Designing a minibinder for a DUF2007 domain protein

An exposed strand edge offers backbone groups that can hydrogen-bond to a partner, while the helix and loop beside it mix oily side chains with charged ones. A binder covering such a surface must fit the nonpolar parts and make up for the water it strips from the polar ones. That is the problem posed by this site on a DUF2007 domain-containing protein from Desulfurococcales.

Target sequence: MIGRITGSTITLQEAMNYWDLRSVLEVLNPLLVEHGYEPVFFFEGTPVLGQGGFSVIIKLSKELAPSDRRLVKRILEANGFKVVEEDQR

Starting minibinder, 90 residues long: ETYHVRQQHRLSGEKKGERVSETVDIDIDLPDGEEYEEIIPVGDAVYTLYLVAVRSPNNPDLAILSQRLVYRDGDEEQVFELDLVIRVRN

Folding the sequences together gives this model.
Amino acid sequence: MIGRITGSTITLQEAMNYWDLRSVLEVLNPLLVEHGYEPVFFFEGTPVLGQGGFSVIIKLSKELAPSDRRLVKRILEANGFKVVEEDQR
Amino acid sequence: ETYHVRQQHRLSGEKKGERVSETVDIDIDLPDGEEYEEIIPVGDAVYTLYLVAVRSPNNPDLAILSQRLVYRDGDEEQVFELDLVIRVRN
């Protein structure tokens, strides 16, 4: 599973099933709301195939502050996501 | 009281063996405890999206948005549930 952080966008890709996305979203969403980022969710994929076809794009009202970016990265890594950041390589 | 809900779903299906998709944009003011229902045919399948938002019993500044997506294609049915949190506008 891949988590991409690019400024004001968080993209979760290659989820094996909806439940994997559910677990991480239930942690991320309250954090983003509490910190004033006004997340909008773009869900993509078919729930039936059982092949890592689920993804979500989370668009934020502003860029993640550095401390919030680090926190999001830690949460994604703790939930089995490999994190790719905008400024890395 | 109403809660502003914004989200998008791109739903996939098949028709005559070919992959098809439909995009559903949600931008609504949802009354507290009232269920929103949207039926989205995608190829031979039908998705039904249910949304209900209620004020959080533990934090008056937040509402809990419960979403349920039901996929149906012939005899096959799958249900996907997710709870999100949204800020109550003051």
């Amino acid at each position: 599973m891949i988590g991409r952080i690019t400024g004001s966008t968080i993209t979760l890709q290659e989820a094996m099933n909806y439940w994997d996305l559910r677990s991480v979203l239930e942690v991320l969403n309250p954090l983003l709301v509490e910190h004033g980022y006004e997340p909008v969710f773009f869900f993509e994929g078919t729930p039936v195939l059982g092949q890592g076809g689920f993804s979500v794009i989370i668009k934020l009202s502003k860029e993640l502050a550095p401390s919030d970016r680090r926190l999001v990265k830690r949460i994604l890594e703790a939930n089995g996501f490999k994190v790719v950041e905008e400024d890395q390589r | 009281e109403t809660y502003h809900v914004r989200q998008q779903h791109r739903l996939s299906g098949e028709k005559k063996g070919e992959r098809v998709s439909e995009t559903v944009d949600i931008d609504i003011d949802l009354p507290d405890g009232e269920e929103y229902e949207e039926i989205i045919p995608v190829g031979d399948a039908v998705y039904t999206l249910y949304l209900v938002a209620v004020r959080s019993p533990n934090n008056p500044d937040l509402a809990i948005l419960s979403q349920r997506l039901v996929y149906r294609d012939g005899d096959e049915e799958q249900v996907f549930e997710l709870d999100l949190v949204i800020r109550v506008r003051n």

All structures and binding effects described here are predicted by computation, and none has been measured.

At the start, the binder's first strand pairs with the target's edge, joining the backbones of binder Q8 and R10 to target F41, F43 and G45. Its sixth strand lays F80, L82, L84 and V85 along the target helix and neighbouring residues. Every swap is made in the binder, and each design is compared with the working design, meaning the best so far.

Design 1. What does R10N do in the first strand? Result: The score is about the same, and the starting sequence remains the working design. Asparagine gives up arginine's salt bridge to target E44 but still rests against that residue and keeps the backbone bonds to target F43 and G45. The charge pair therefore seems to add little.

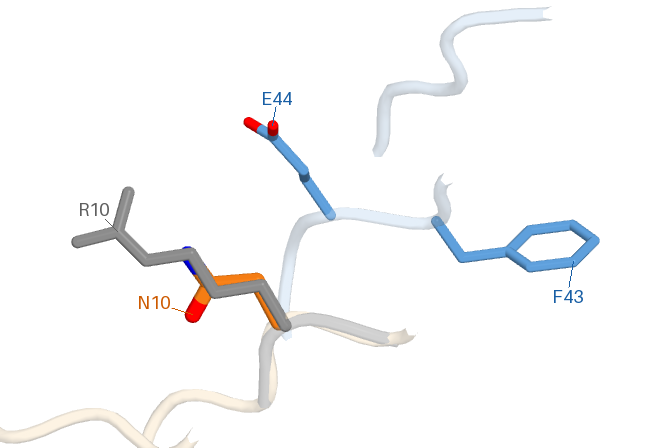
R10N beside target F43 and E44, with the old side chain in gray, the new one in orange and target residues in blue. In every panel, a dashed line is a polar contact in that particular model; only those that persist from model to model count as bonds in the text.

Design 2. How does Q8I/L82N fare? Result: It is inferior by the score and is dropped. Binder position 8 keeps its contacts. In the sixth strand, L82 lies against target R22, L25 and F43, whereas asparagine leaves them and hydrogen-bonds to target Y18. Lost nonpolar packing is the likely cost, although the swaps are not tested separately.

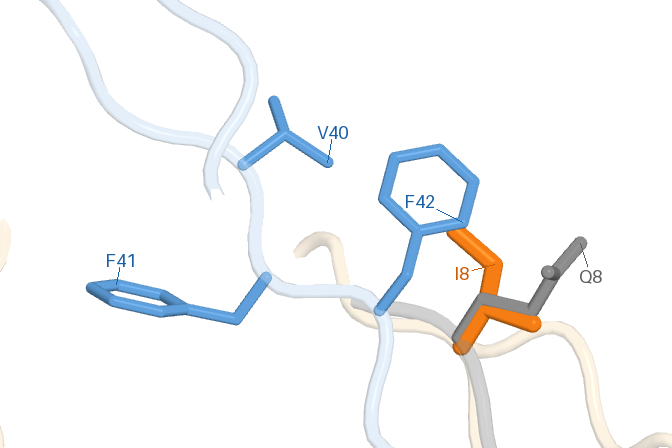
Q8I with target V40, F41 and F42.

Design 3. What comes of Q78W/R87M, at either end of the sixth strand? Result: The score hardly moves, and neither swap is kept. Tryptophan only grazes target V48, which the smaller glutamine sits against. Methionine replaces arginine's hydrogen bond to the backbone of target V33 with packing against the same residue.

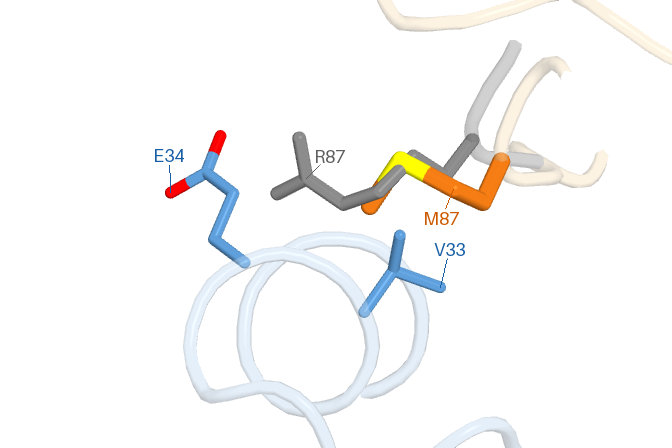
R87M near target V33 and E34.

Design 4. Does S12A in the first strand make a difference? Result: It is level with the working design by the score and is not retained. Alanine settles against target T46, which serine only brushes, while binder Y47 loses its hydrogen bond to that threonine. These changes may cancel, or both may be minor.

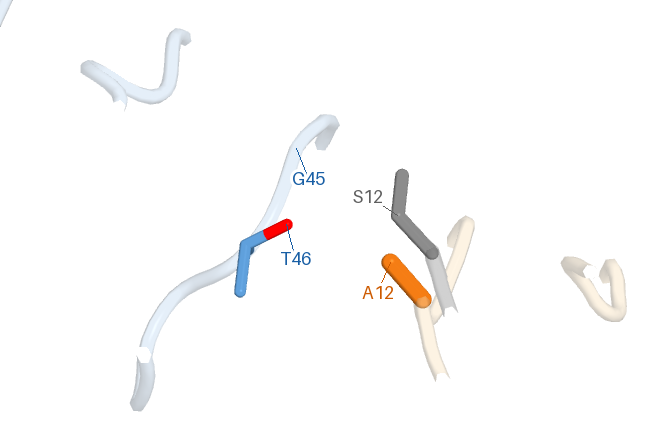
S12A alongside target G45 and T46.

Design 5. What happens with R6A, earlier in that strand? Result: The score shows no real change, so the working design stands. Alanine gives up arginine's packing against target V40, and binder R19 gains a hydrogen bond to target Q51. The long side chain at binder position 6 appears dispensable.

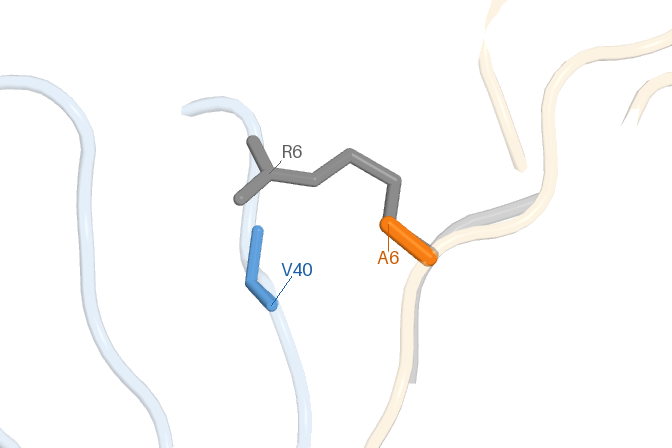
R6A next to target V40.

Design 6. How does Q67Y in the fifth strand compare? Result: By the score it is inferior, and glutamine stays. Q67 is only just in reach of target F43, and tyrosine makes no lasting target contact. So small a change in contacts does not explain the decline.

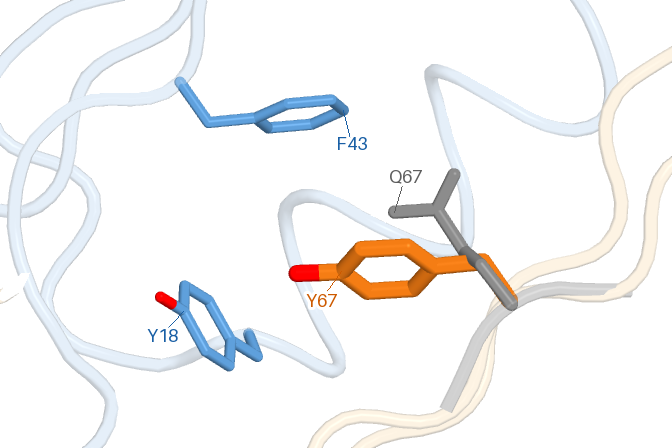
Q67Y with target Y18 and F43.

Design 7. What does Q8R/S12Y do along the paired strand? Result: The design scores about evenly and is set aside. Arginine preserves the backbone bonds to target F41 and F43 and the contact with F42. Tyrosine reaches farther than serine, hydrogen-bonding to target E44 and lying over E44 and G45, while binder Q78 loses its packing against target V48. New contacts need not raise predicted affinity.

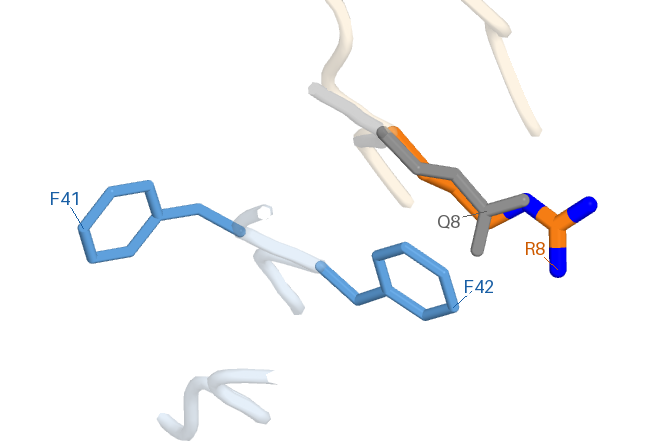
Q8R beside target F41 and F42.

Design 8. What follows from Y47V in the fourth strand? Result: The score is essentially unchanged, and tyrosine is retained. Valine has no hydroxyl to bond with target T46 and finds no other stable contact, which suggests that this hydrogen bond contributes little.

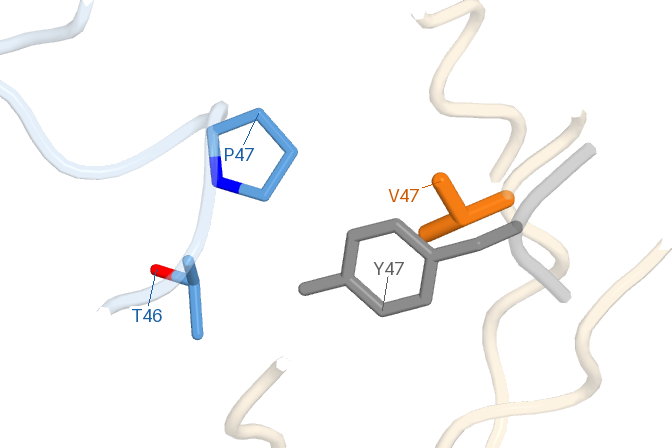
Y47V near target T46 and P47.

Design 9. How does E81P in the sixth strand turn out? Result: It is superior by the score and becomes the working design. Glutamate only skims target Y18 and R22. With proline, the backbone hydrogen-bonds to both, and the residue nestles against target W19 and R22. The backbone of binder F80 also bonds to target Y18, although binder D83 now sits near the like-charged target E26. A plausible reading is that this stretch of backbone fits the helix more closely.

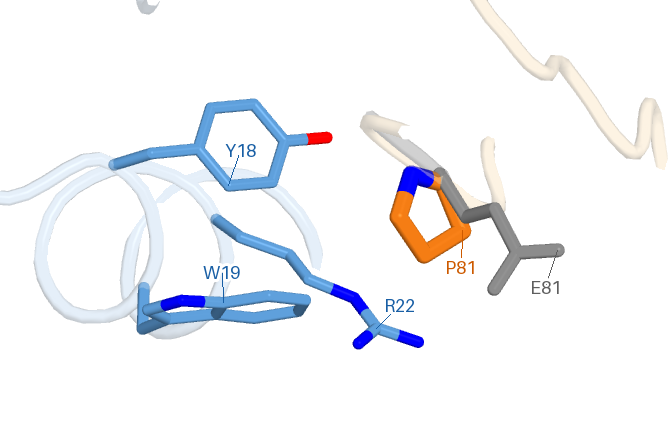
E81P with target Y18, W19 and R22.

Design 10. What is the effect of L82Q/L84F, just along the strand? Result: This design is far inferior by the score, and both leucines stay. Glutamine keeps contact with target R22 but loses L25, E26 and F43. Phenylalanine retains target N29 and F41 and adds F43. The backbone bonds from binder F80 to target Y18 and from binder D83 to target E26 disappear. As in design 2, a polar residue at binder position 82 is the suspect, though the bulkier ring at 84 could also displace the strand.

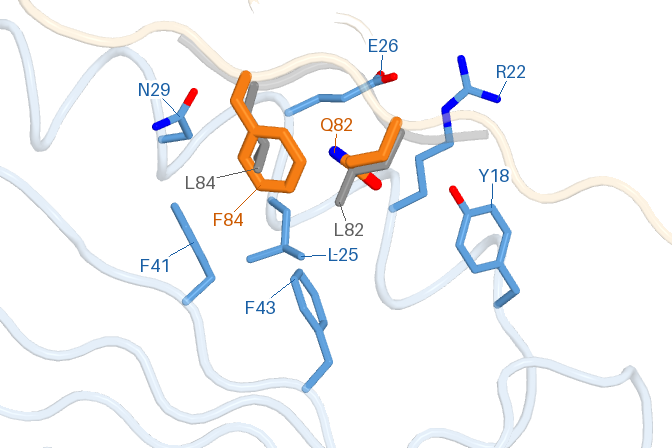
L82Q/L84F among target Y18, R22, L25, E26, N29, F41 and F43.

Design 11. Where does R19K/V85T land? Result: The score puts it in the inferior position, so it is discarded. In the second strand, lysine loses arginine's faint contact with target Q51. Threonine keeps valine's backbone bond to target N29 and its packing against P30 and V33, but no longer packs against N29. These modest changes do not reveal which swap is responsible.

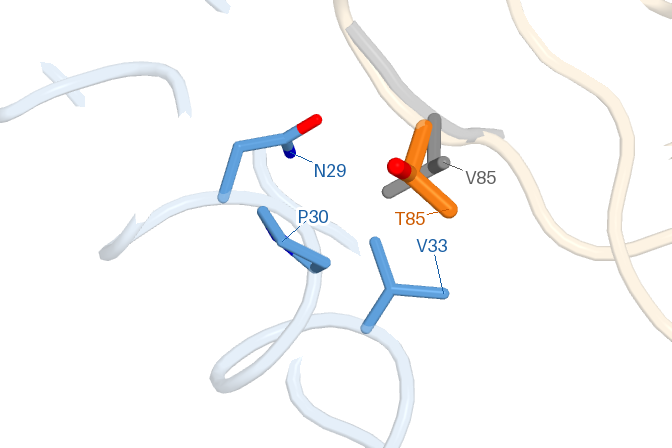
V85T beside target N29, P30 and V33.

Design 12. What does Q78Y do next to the target loop? Result: It roughly ties by the score and is not adopted. Like tryptophan earlier, tyrosine has less contact with target V48 than glutamine does, and binder F80 also slips off that valine. An aromatic ring here offers no evident benefit.

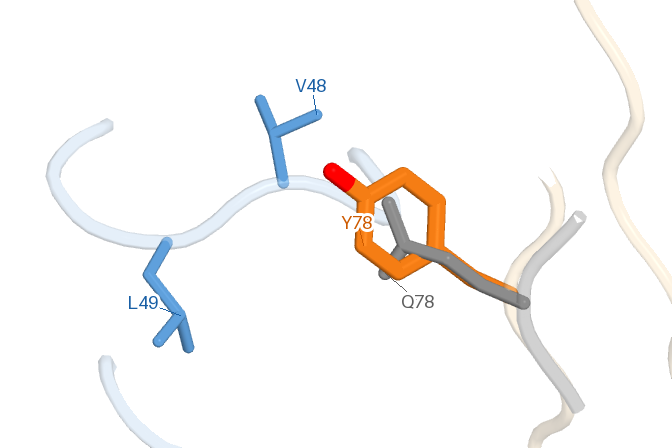
Q78Y near target V48 and L49.

Design 13. Does L62M in the fifth strand alter the picture? Result: The score holds steady, and leucine stays. Flexible methionine lies against target V33 and E34, which leucine scarcely reaches. Elsewhere, backbone bonds from binder R10 to target G45 and binder P81 to target R22 vanish, as does binder F80's contact with target V48, perhaps offsetting any gain.

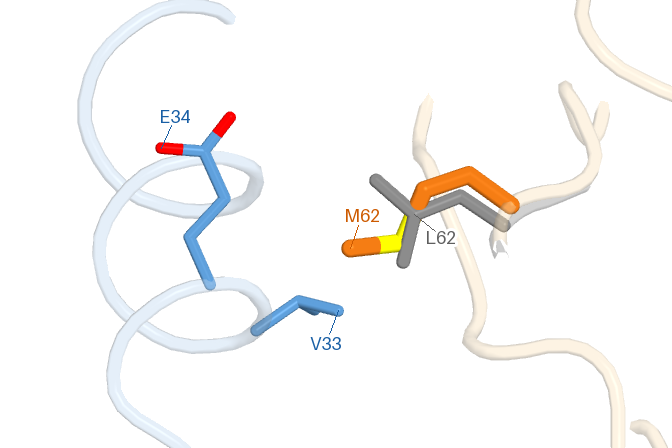
L62M with target V33 and E34.

Design 14. How does Q7Y/D83Y perform? Result: It is comparable by the score, and neither swap carries forward. Binder Y7 meets target F43 more fully than glutamine does, and binder Y83 removes the like-charge pairing with target E26 while keeping the backbone bond. Binder H9 and L82 gain contacts, but backbone bonds from binder Q8 to target F41 and binder P81 to target R22 are lost. Relieving an apparent repulsion brings no net reward in this combination.

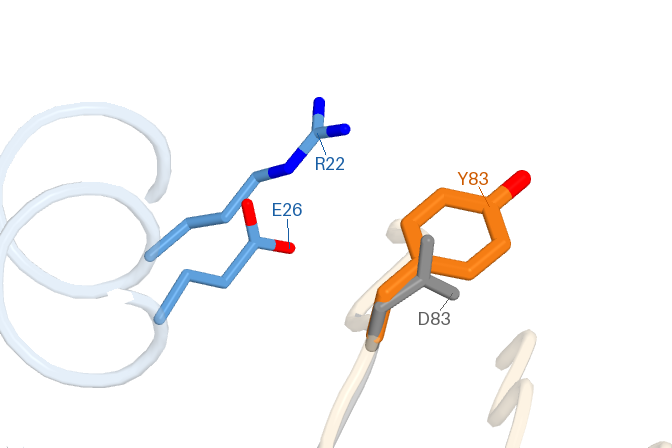
D83Y alongside target R22 and E26.

Design 15. What happens with R6E/P81D? Result: The score stays about level, and the working design is unchanged. Glutamate rests against target V40 as arginine does. Aspartate keeps the backbone bond to target Y18 but loses proline's contacts with target W19 and R22. Among other shifts, binder F80 gains target F54 and loses both V48 and its backbone bond to Y18. Proline thus seems not to be essential, and the Y18 bond it shares with aspartate may be what separates both from the original E81.

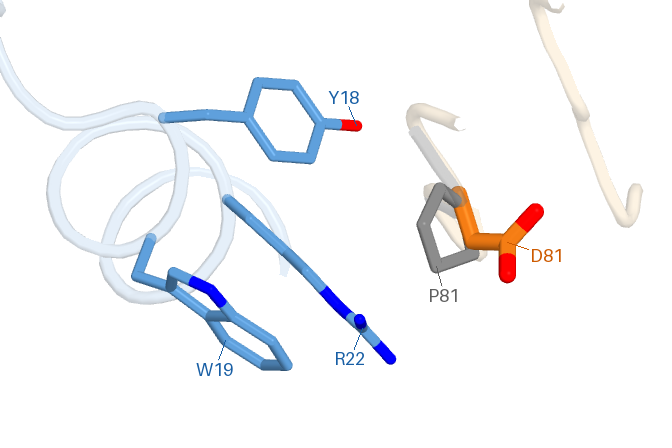
P81D with target Y18, W19 and R22.

Design 16. What comes of Y71V/V85Q? Result: By the score it is on a par, and it is not kept. In the fifth strand, valine trades tyrosine's contacts with target V48 and Q51 for P47. Glutamine keeps the backbone bond to target N29 but packs only against P30, and contacts around the target loop rearrange. Since packing against target N29 is lost here too, that loss alone is unlikely to explain design 11.

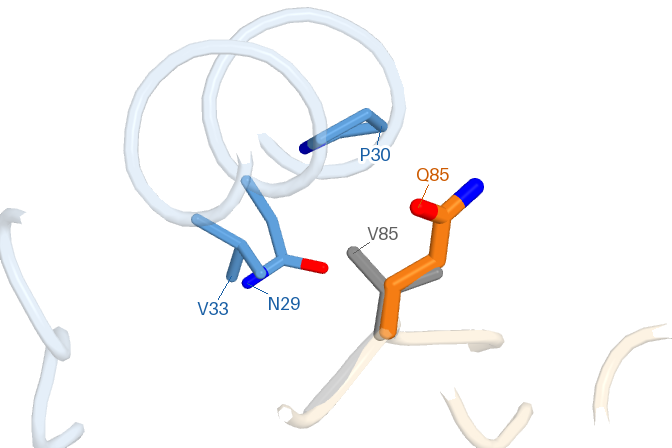
V85Q beside target N29, P30 and V33.

Design 17. How does R10L fare at the strand edge? Result: Leucine is inferior by the score, so arginine remains. Both make backbone bonds to target F43 and G45 and lie against E44, leaving the contacts with no explanation to offer. Given that asparagine is tolerated in design 1, a polar side chain may suit the surroundings of target E44 better than an oily one.

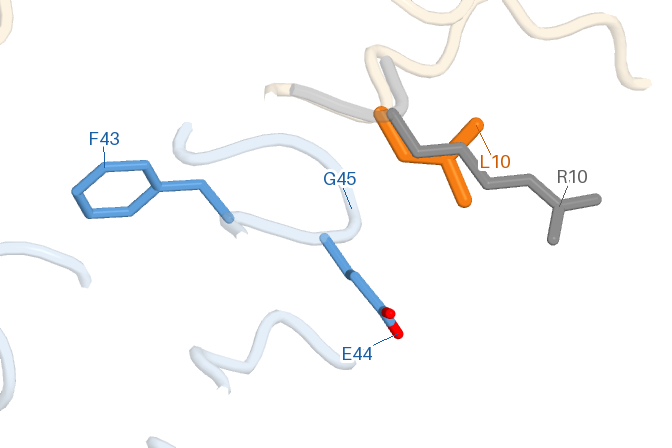
R10L with target F43, E44 and G45.

Design 18. What does S12Y/F80M do? Result: The pair is superior by the score and joins the working design. Where serine has only glancing contact, tyrosine hydrogen-bonds to target E44 and covers E44, G45 and T46. Methionine keeps phenylalanine's contacts with target Y18 and P47 and exchanges V48 for F54. Binder Y47, Y71 and Q78 close around target P47, while the bond from binder Y47 to target T46 is lost. S12Y brings no gain in design 7, so a more pliable side chain at binder position 80 may help, but the backgrounds differ and neither swap is isolated.

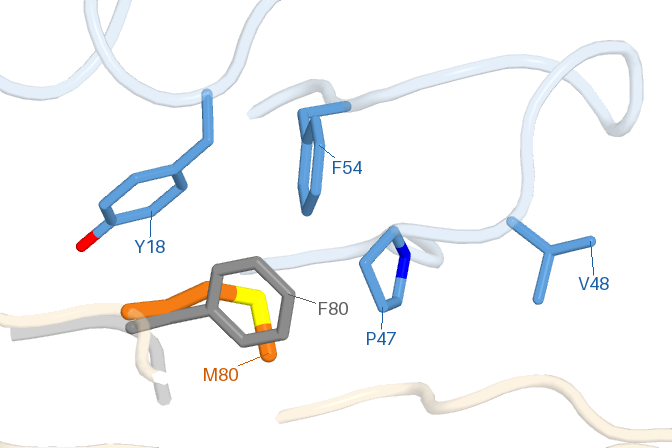
F80M among target Y18, P47, V48 and F54.

Design 18 is the best overall. It carries S12Y/F80M/E81P and is far superior to the starting design by the score, with a confidently predicted interface.

Final sequence: ETYHVRQQHRLYGEKKGERVSETVDIDIDLPDGEEYEEIIPVGDAVYTLYLVAVRSPNNPDLAILSQRLVYRDGDEEQVMPLDLVIRVRN

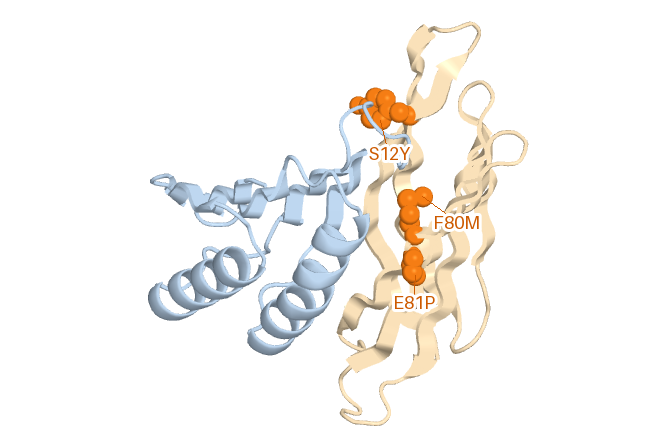
The whole final complex, with the target in pale blue, the binder in pale orange and side chains that differ from the start as orange spheres.

The predictions favor a binder that pairs one strand with the target's edge and runs another closely along its helix. On the edge, binder positions 8 and 10 bond through their backbones to target F41, F43 and G45. Position 8 keeps this pairing with varied side chains, while position 10 does better with a polar one, which need not be charged. Tyrosine at binder position 12 extends the contact to target T46 and is favored together with methionine at 80, which reaches target Y18, P47 and F54.

Along the helix, the models favor a residue at binder position 81 whose backbone bonds to target Y18, as proline's does. They also favor keeping the leucines at binder 82 and 84, against target L25, F43 and F41, with the backbone of binder 85 bonded to target N29. The swaps to avoid are R10L, Q67Y, the pair R19K/V85T and, judging from paired swaps, polar residues at binder 82, above all L82Q/L84F. Aromatic rings at binder 78 and extra contacts near target V33 bring no predicted gain in binding in the combinations tried.